A tryptophan, set on a helix among lysines and a tyrosine, is the most distinctive residue of the site examined here. It belongs to a bacterial DUF3310 domain-containing protein, and the binder is an antibody Fv. Every structure and binding change below is a computed prediction, not a measurement.

Target sequence: MTPSKERIDPPHYTVGTIDCITYITDKNLNFLEGNIVKYVTRWRMKNGLEDLHKAKWYLTKLIQEEEKKAYDQSD

Starting antibody: VH: QVQLQQPGAELVKPGASVRLSCKASGYTFDDFIIYWVRQRPGQGLQSIGGILPADGFTNFNERFKTKATLTVDKSSSIAYLQLNSLTSEDSAVYYCTRGKNFSDDDYFYYWGQGTLVTVSA VL: DIQMTQTTSSLSASLGDRVTISCRASQDIDDELNWYQQKPDGTVKLLIYYADNLESGVSSRFSGSGSGTDYSLTIKNLEQEDIATYFCQQSLKNPRTFGGGTKLEIK

Predicted structure:
């Protein structure tokens, strides 16, 4: 039994060097972008396809918001 | 003021089907998965599955995959649970639920009042 | 599926008591554990999310603890309105699963 099942991460068994929240904060991602990263990062270990559909929804929303901005700024 | 409204009771005969409704209000219906939970008399709660109205994606507890069908009517903001080939084992209270918000949606925060389904022998 | 076990199905206590309700998961659920209160009229309310976070508007008499496979809900200074059934639920993996419930009665 390894101590990695506790809440304390052993240094040499940690998956990756950056957790999801740190990445989101460091890159100054907005609410939509942050949720895309959240669901794409966790889906294999969490809710599977459900999480991918949630990520798709946030990506679709982000595209819609950016398309609206492009339209509103056109000549 | 998110609300999930369910009819109080349904009485059905064995072998029939029933379609339970969950009327959602106070939020953008397409944005949140509606989950369904069953509680048999004197028993615990059991997750049935969920549906994302935006694209119709469903997941099911494997135990319910053939018993239940999940659908939505996006224009009226109603989620439906259809139960097929009813037996007395299906007599239960059925709840619809929703997560708290966009980023805290892993637990059941908003609950309907439940529909008591009684399958009479 | 991850099985959730609440070995105590019913529990009697007096007003003002401190009670603790236990919940065990069939595998490590990494603090993805929530607690719900179901009143006798059937209404259900979230109390605790992610093992130890008190939901907004819930009395501070409720607290959650535990890690790994073993979790607890504590109610201090028991009041009449605490008569209910309490369920734990894991949200690590689908299907989300519940414990069998612990019915709390005031004697």
């Amino acid at each position: 039994m390894t101590p990695s099942k506790e809440r304390i991460d052993p240094p040499h068994y940690t998956v990756g060097t950056i957790d999801c929240i740190t990445y989101i904060t460091d890159k100054n991602l907005n609410f939509l972008e942050g949720n895309i990263v959240k669901y794409v990062t966790r889906w294999r270990m969490k809710n599977g396809l459900e999480d991918l559909h949630k990520a798709k929804w946030y990506l679709t929303k982000l595209i819609q918001e950016e398309e609206k901005k492009a339209y509103d700024q056109s000549d | 003021q998110v609300q999930l409204q369910q009819p109080g009771a349904e009485l059905v005969k064995p072998g029939a089907s029933v379609r339970l409704s969950c009327k959602a209000s106070g939020y953008t219906f397409d944005d949140f998965i509606i989950y369904w939970v069953r509680q048999r008399p004197g028993q615990g709660l059991q997750s049935i599955g969920g549906i994302l109205p935006a694209d119709g994606f469903t997941n099911f507890n494997e135990r319910f995959k053939t018993k239940a069908t999940l659908t939505v009517d996006k224009s009226s903001s109603i989620a439906y649970l259809q139960l097929n080939s009813l037996t007395s084992e299906d007599s239960a209270v059925y709840y619809c639920t929703r997560g708290k918000n966009f980023s805290d949606d892993d637990y059941f925060y908003y609950w309907g009042q439940g529909t008591l389904v009684t399958v009479s022998a | 599926d991850i099985q959730m076990t609440q070995t105590t199905s019913s529990l009697s206590a007096s007003l003002g008591d401190r009670v603790t309700i236990s919940c065990r998961a069939s595998q490590d659920i990494d603090d993805e554990l929530n607690w719900y209160q179901q009143k006798p009229d059937g209404t259900v309310k979230l109390l605790i999310y992610y093992a130890d976070n008190l939901e907004s508007g819930v009395s501070s008499r409720f607290s959650g603890s535990g890690s790994g496979t073993d979790y607890s809900l504590t109610i201090k200074n028991l009041e009449q309105e605490d008569i209910a059934t309490y369920f734990c639920q894991q949200s690590l993996k689908n299907p989300r699963t519940f414990g069998g419930g612990t019915k709390l009665e005031i004697k």

Antibody residues are marked HC (heavy chain) or LC (light chain) and numbered sequentially along each chain. Unmarked residues belong to the target. At the start, HC D31 and HC F102 meet the tryptophan, W57, while HC F57 lies against L49, E50 and H53. Antibody carboxylates pair with R42, K46, K54 and K56. Each mutant is built on the best design so far, the baseline, and compared with it.

In terms of predicted binding, the mutant with HC S103D, LC D31N and LC N94L is superior to the starting design. HC 103 keeps its backbone hydrogen bond to K38, and LC 31 makes no steady contact in either form. LC L94 trades a hydrogen bond to E50 for packing against N47. An extra carboxylate may suit this lysine-rich surface, but no single substitution can take the credit. All three enter the baseline.

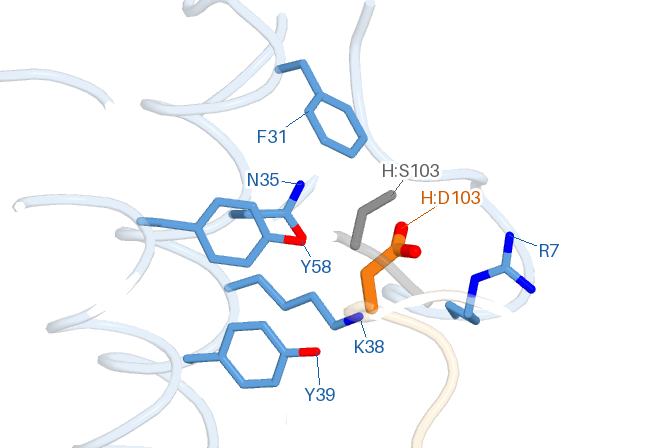
HC S103D near F31, K38, Y39 and Y58, with the old side chain in gray, the new one in orange and target residues in blue. The close-ups each come from a single predicted structure, whose polar contacts are dashed; a bond that most other predictions lack is treated as absent in the text.

Combining HC D31Y, HC F57T and LC R96N is predicted to be strongly unfavorable. The original residues supply a hydrogen bond to W57, packing across L49, E50 and H53, and a salt bridge to E50, respectively. The mutant has no reliable pose, so the damage cannot be apportioned.

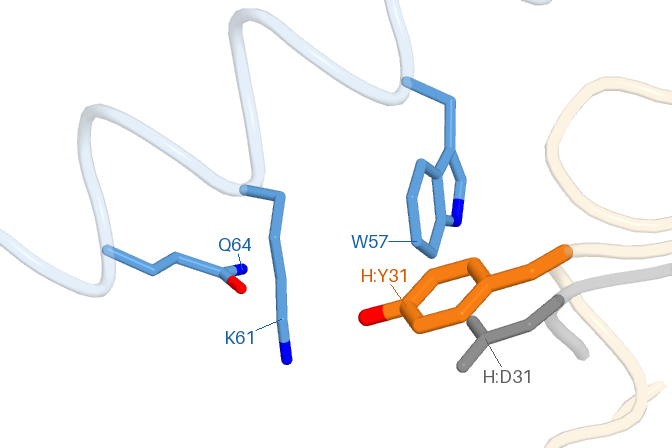
HC D31Y laid onto the earlier pose, near W57, K61 and Q64.

When HC D31W and LC L94E are modeled, the complex is greatly destabilized. Its arrangement becomes uncertain, but a bulky indole may crowd W57 where the aspartate bonded to it. The glutamate also puts a negative charge where leucine rested on N47, possibly too near E50.

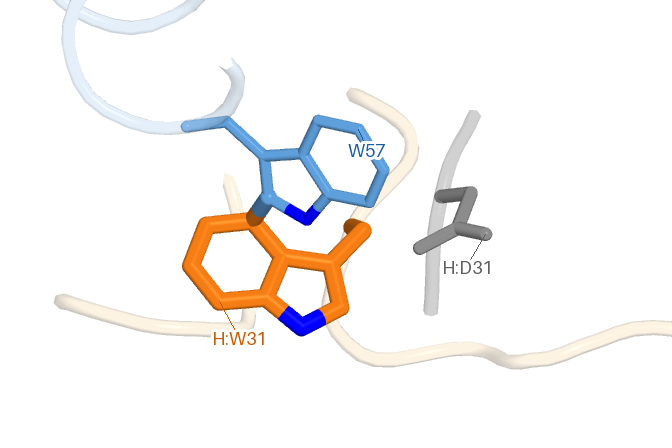
HC D31W beside W57.

HC D106E presumably leaves binding on par with the baseline. The longer side chain keeps the salt bridge to K46, adds one to R42 and hydrogen-bonds to N47, but it also approaches the like charge of D51. The gains and the repulsion may cancel, and the aspartate stays.

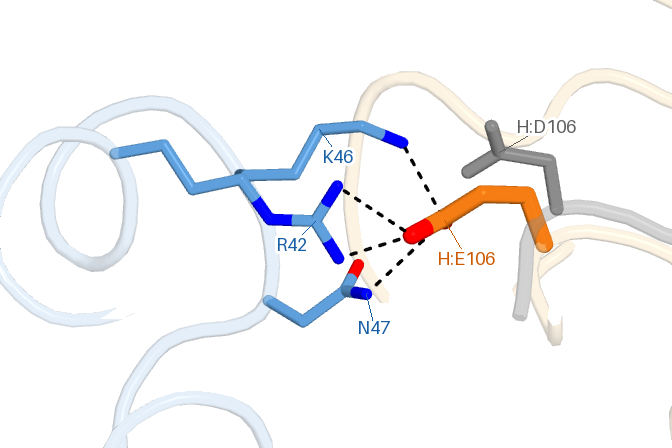
HC D106E with R42, K46 and N47.

HC F57K comes out as highly unfavorable in the prediction. The phenyl ring covered L49, E50 and H53, and with lysine the antibody finds no dependable placement. A flexible, charged chain probably cannot replace that flat nonpolar surface, even with the acidic E50 nearby.

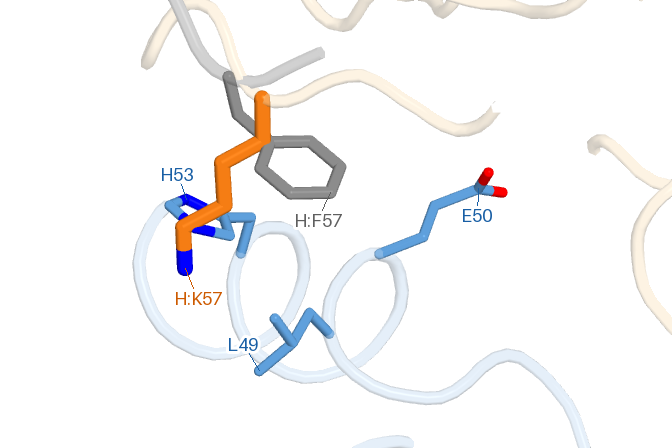
HC F57K superimposed on the earlier pose, by L49, E50 and H53.

With HC D105Y, the modeled complex is destabilized. The aspartate formed salt bridges with R42 and K54 and a hydrogen bond with Y39, whereas the tyrosine only grazes E6 and R7 in a shifted pose. HC D104 picks up K38 and R42, but HC D106 loses K46. The charge at HC 105 seems to help hold this loop, CDR-H3, in register.

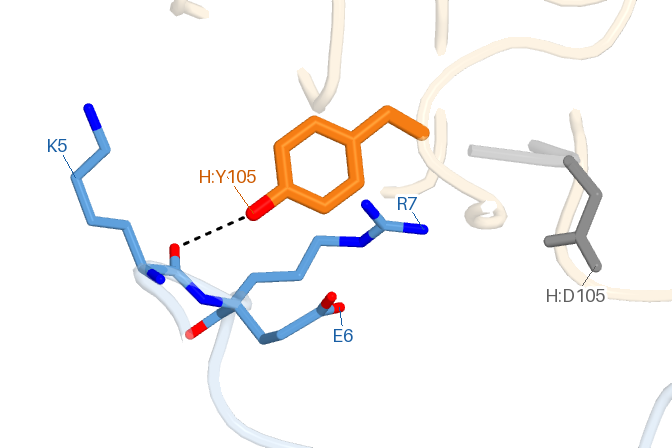
HC D105Y near K5, E6 and R7, with the old binder laid onto the new pose.

Together, HC L52E, HC N59D and LC S91I are expected to bind far more weakly than the baseline. Before, HC L52 brushed H53, HC N59 hydrogen-bonded to E50, and the LC S91 backbone bonded to K46. No trustworthy pose emerges, though an aspartate facing E50 would plausibly turn attraction into repulsion.

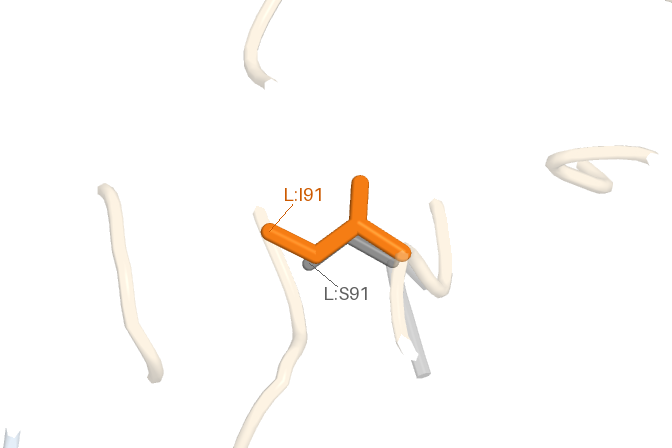
LC S91I, with no target residue close enough to be drawn.

The set HC F57Q, HC F102S and LC Y50F is computed to be very unfavorable. It removes the ring on L49, E50 and H53 and the ring on K54, W57 and Y58, while LC Y50 had only a glancing contact with R7. The new pose is unresolved, but losing so much nonpolar surface is a likely cause.

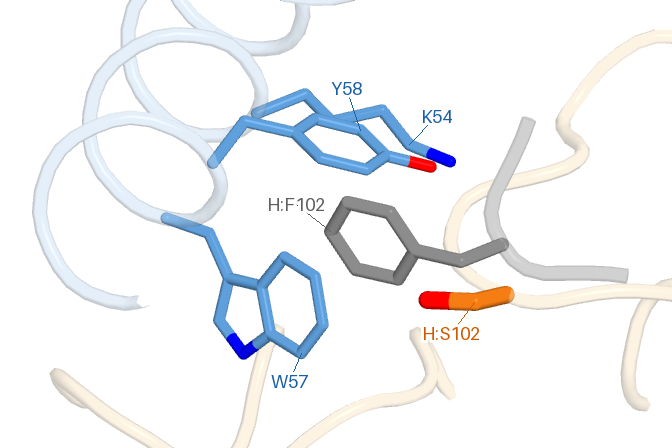
HC F102S placed on the earlier pose, with K54, W57 and Y58.

Modeling HC D104Y destabilizes the complex. Neither residue has a steady target contact, yet the neighboring HC D105 loses its bonds to Y39 and R42. The effect may be indirect, through loop shape or the loss of negative charge near a basic surface.

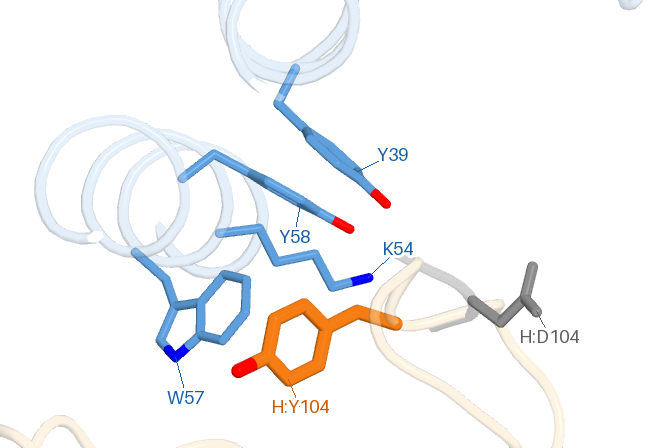
HC D104Y near Y39, K54, W57 and Y58, with the old binder overlaid on the new pose.

For target binding, HC D55N with HC N59Y is presumably inferior to the baseline. HC D55 hydrogen-bonded to H53 and formed a salt bridge with K56, which a neutral amide cannot do. Tyrosine may also be too large to copy the bond from HC N59 to E50. The pose is too uncertain to test either idea.

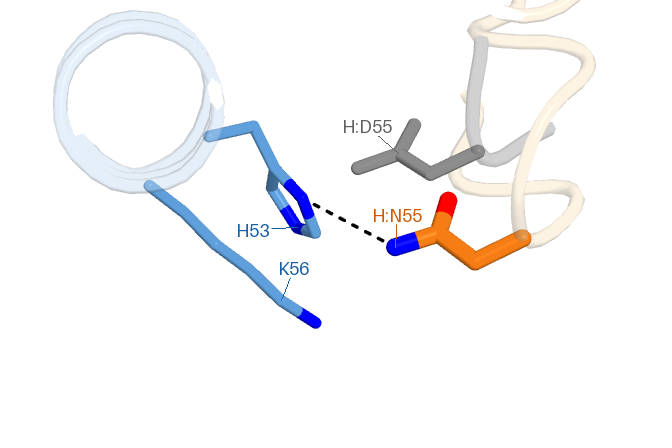
HC D55N beside H53 and K56.

HC D31P, HC D55E and LC L94F are jointly predicted to be unfavorable. Proline lacks the carboxylate that bonded to W57, glutamate reaches farther than the aspartate that met H53 and K56, and phenylalanine adds bulk by N47. With no settled pose, any of these could be responsible.

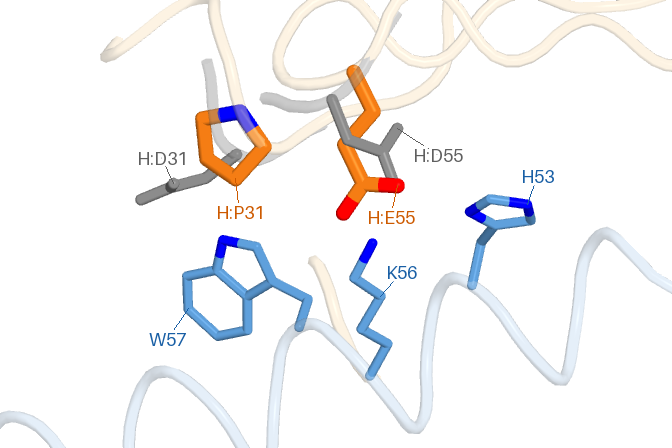
HC D55E and HC D31P with H53, K56 and W57.

When HC D55Y is modeled alone, the complex loses stability. Tyrosine leans against K56 but gives up both the salt bridge to it and the hydrogen bond to H53, and HC N59 loses its bond to E50. Packing appears to be a poor exchange for charge pairing here.

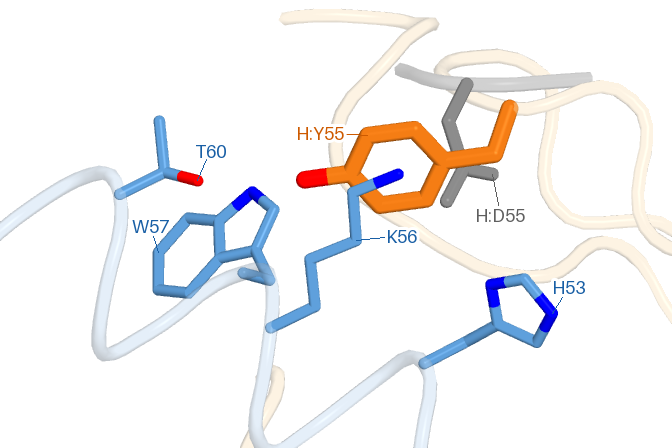
HC D55Y among H53, K56, W57 and T60.

Pairing HC F57K with HC D103I leaves predicted binding far below the baseline. The ring over L49, E50 and H53 is gone, as is the aspartate whose backbone bonded to K38, and the docking is unreliable. Since HC F57K alone is similarly damaging, this says little about the isoleucine.

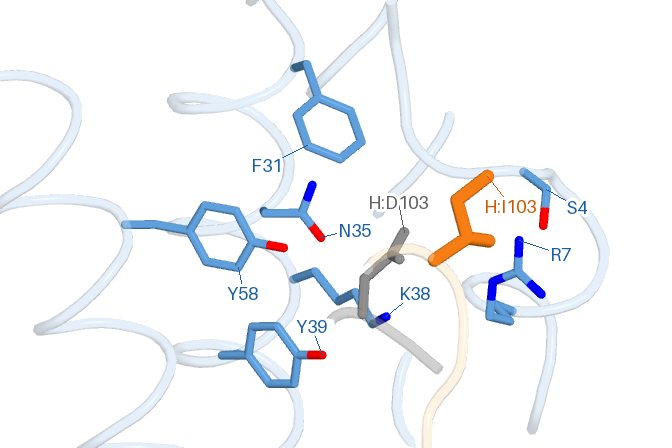
HC D103I laid onto the earlier pose, near F31, N35, K38, Y39 and Y58.

The combination of HC D31Y, HC F102W and HC D105Y is computed to be unfavorable. It enlarges both of these neighbors of W57, HC 31 and HC 102, and removes the carboxylate paired with R42 and K54. No clear pose results. HC D105Y is harmful by itself, so the other substitutions cannot be judged separately.

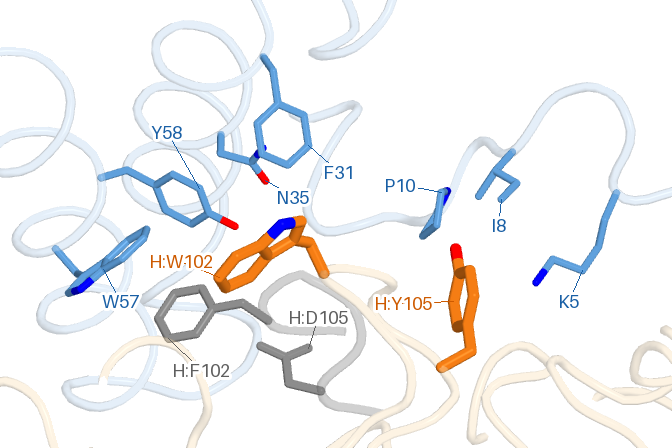
HC F102W and HC D105Y, with target residues including F31, N35, W57 and Y58.

With HC F102L, the modeled complex is stabilized. Phenylalanine packed against K54, W57 and Y58. Leucine keeps the packing on W57, and its backbone bonds to Y58 instead of K54. HC D105 loses its salt bridge to R42 but also escapes the like charge of D51. A smaller, branched side chain may let the loop settle more comfortably, and it joins the baseline.

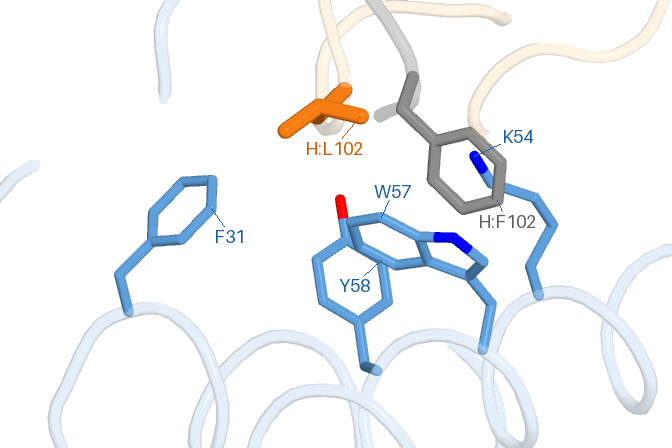
HC F102L with F31, K54, W57 and Y58.

HC Y35A, HC D55Q and HC D103L presumably make the antibody far inferior to the baseline. Alanine loses the tyrosine's hydrogen bond and packing with E50. Glutamine bonds to H53 and the W57 backbone but lacks the K56 salt bridge. The pose shifts, taking HC 103 from F31 and K38 toward K54 and W57, pulling HC I33 off E50 and K54, and placing LC R96 near the like-charged K46. The new contacts evidently fail to make up for the old.

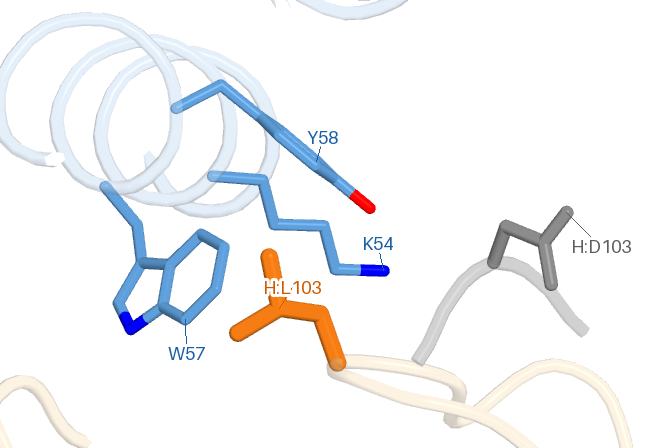
HC D103L by K54, W57 and Y58, with the old binder laid onto the new pose.

HC P53V with LC L92V is predicted to be favorable. HC 53 has no steady contact before or after, and LC 92 only skims K46, so direct contacts do not explain the gain. Elsewhere, HC L102 extends its packing to K54 and Y58, and the HC D30 backbone bonds to W57 as HC D31 loses its own bond. A subtle reseating of the loops is possible. Both substitutions are carried forward.

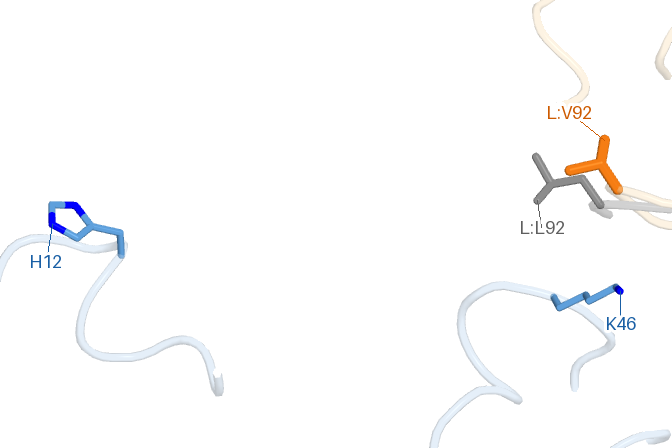
LC L92V near H12 and K46.

When HC L102H is modeled, the complex is destabilized. Histidine packs against F31, W57 and Y58, where leucine covered K54, W57 and Y58, and HC D105 regains its bonds to Y39 and R42. Despite those additions, a polar ring seems less suited to this patch than an aliphatic side chain, and leucine stays.

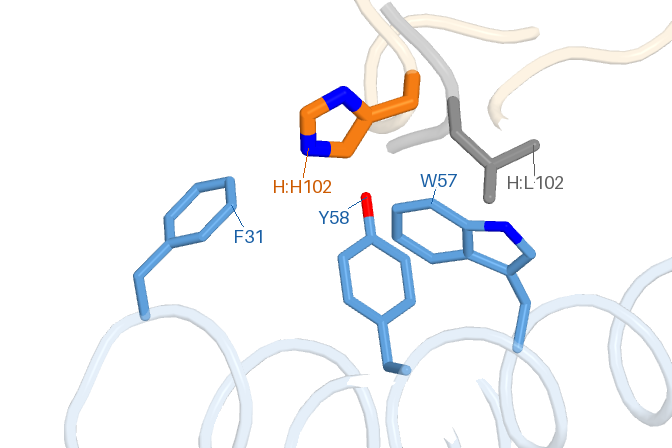
HC L102H with F31, W57 and Y58, the old binder overlaid on the new pose.

The best design carries HC P53V, HC F102L, HC S103D, LC D31N, LC L92V and LC N94L. It is predicted to bind far better than the starting antibody, though its modeled interface is only moderately certain.

Final antibody: VH: QVQLQQPGAELVKPGASVRLSCKASGYTFDDFIIYWVRQRPGQGLQSIGGILVADGFTNFNERFKTKATLTVDKSSSIAYLQLNSLTSEDSAVYYCTRGKNLDDDDYFYYWGQGTLVTVSA VL: DIQMTQTTSSLSASLGDRVTISCRASQDIDNELNWYQQKPDGTVKLLIYYADNLESGVSSRFSGSGSGTDYSLTIKNLEQEDIATYFCQQSVKLPRTFGGGTKLEIK

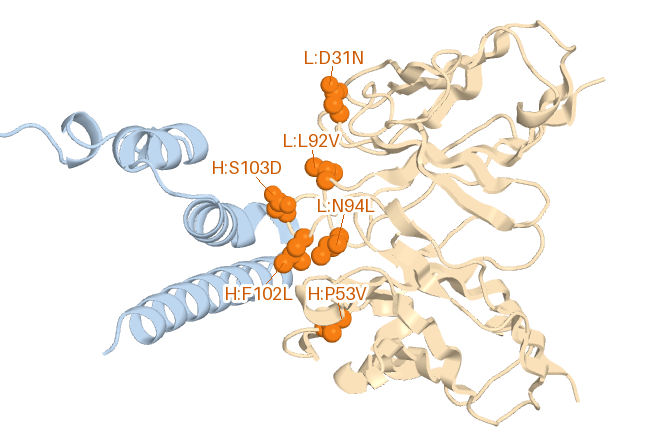
The whole final complex, with the target in pale blue, the binder in pale orange and side chains that differ from the start as orange spheres.

For this target, the predictions favor nonpolar anchors surrounded by carboxylates. HC 57 does best with its phenyl ring over L49, E50 and H53. At HC 102, against K54, W57 and Y58, leucine is preferred to phenylalanine or histidine. Acidic residues belong at HC 55, facing H53 and K56, and at HC 105, facing K54. K46 pairs with LC E32 and with HC 106, where aspartate and glutamate serve about equally. E50 is met by HC N59 and LC R96, although their importance is not tested separately.

The predictions argue against lysine at HC 57 and against trading the aspartates at HC 55, 104 or 105 for tyrosine, even where the aspartate makes no steady contact. More tentatively, since the evidence comes from combined substitutions, they discourage bulky rings at HC 31 and new negative charges near E50.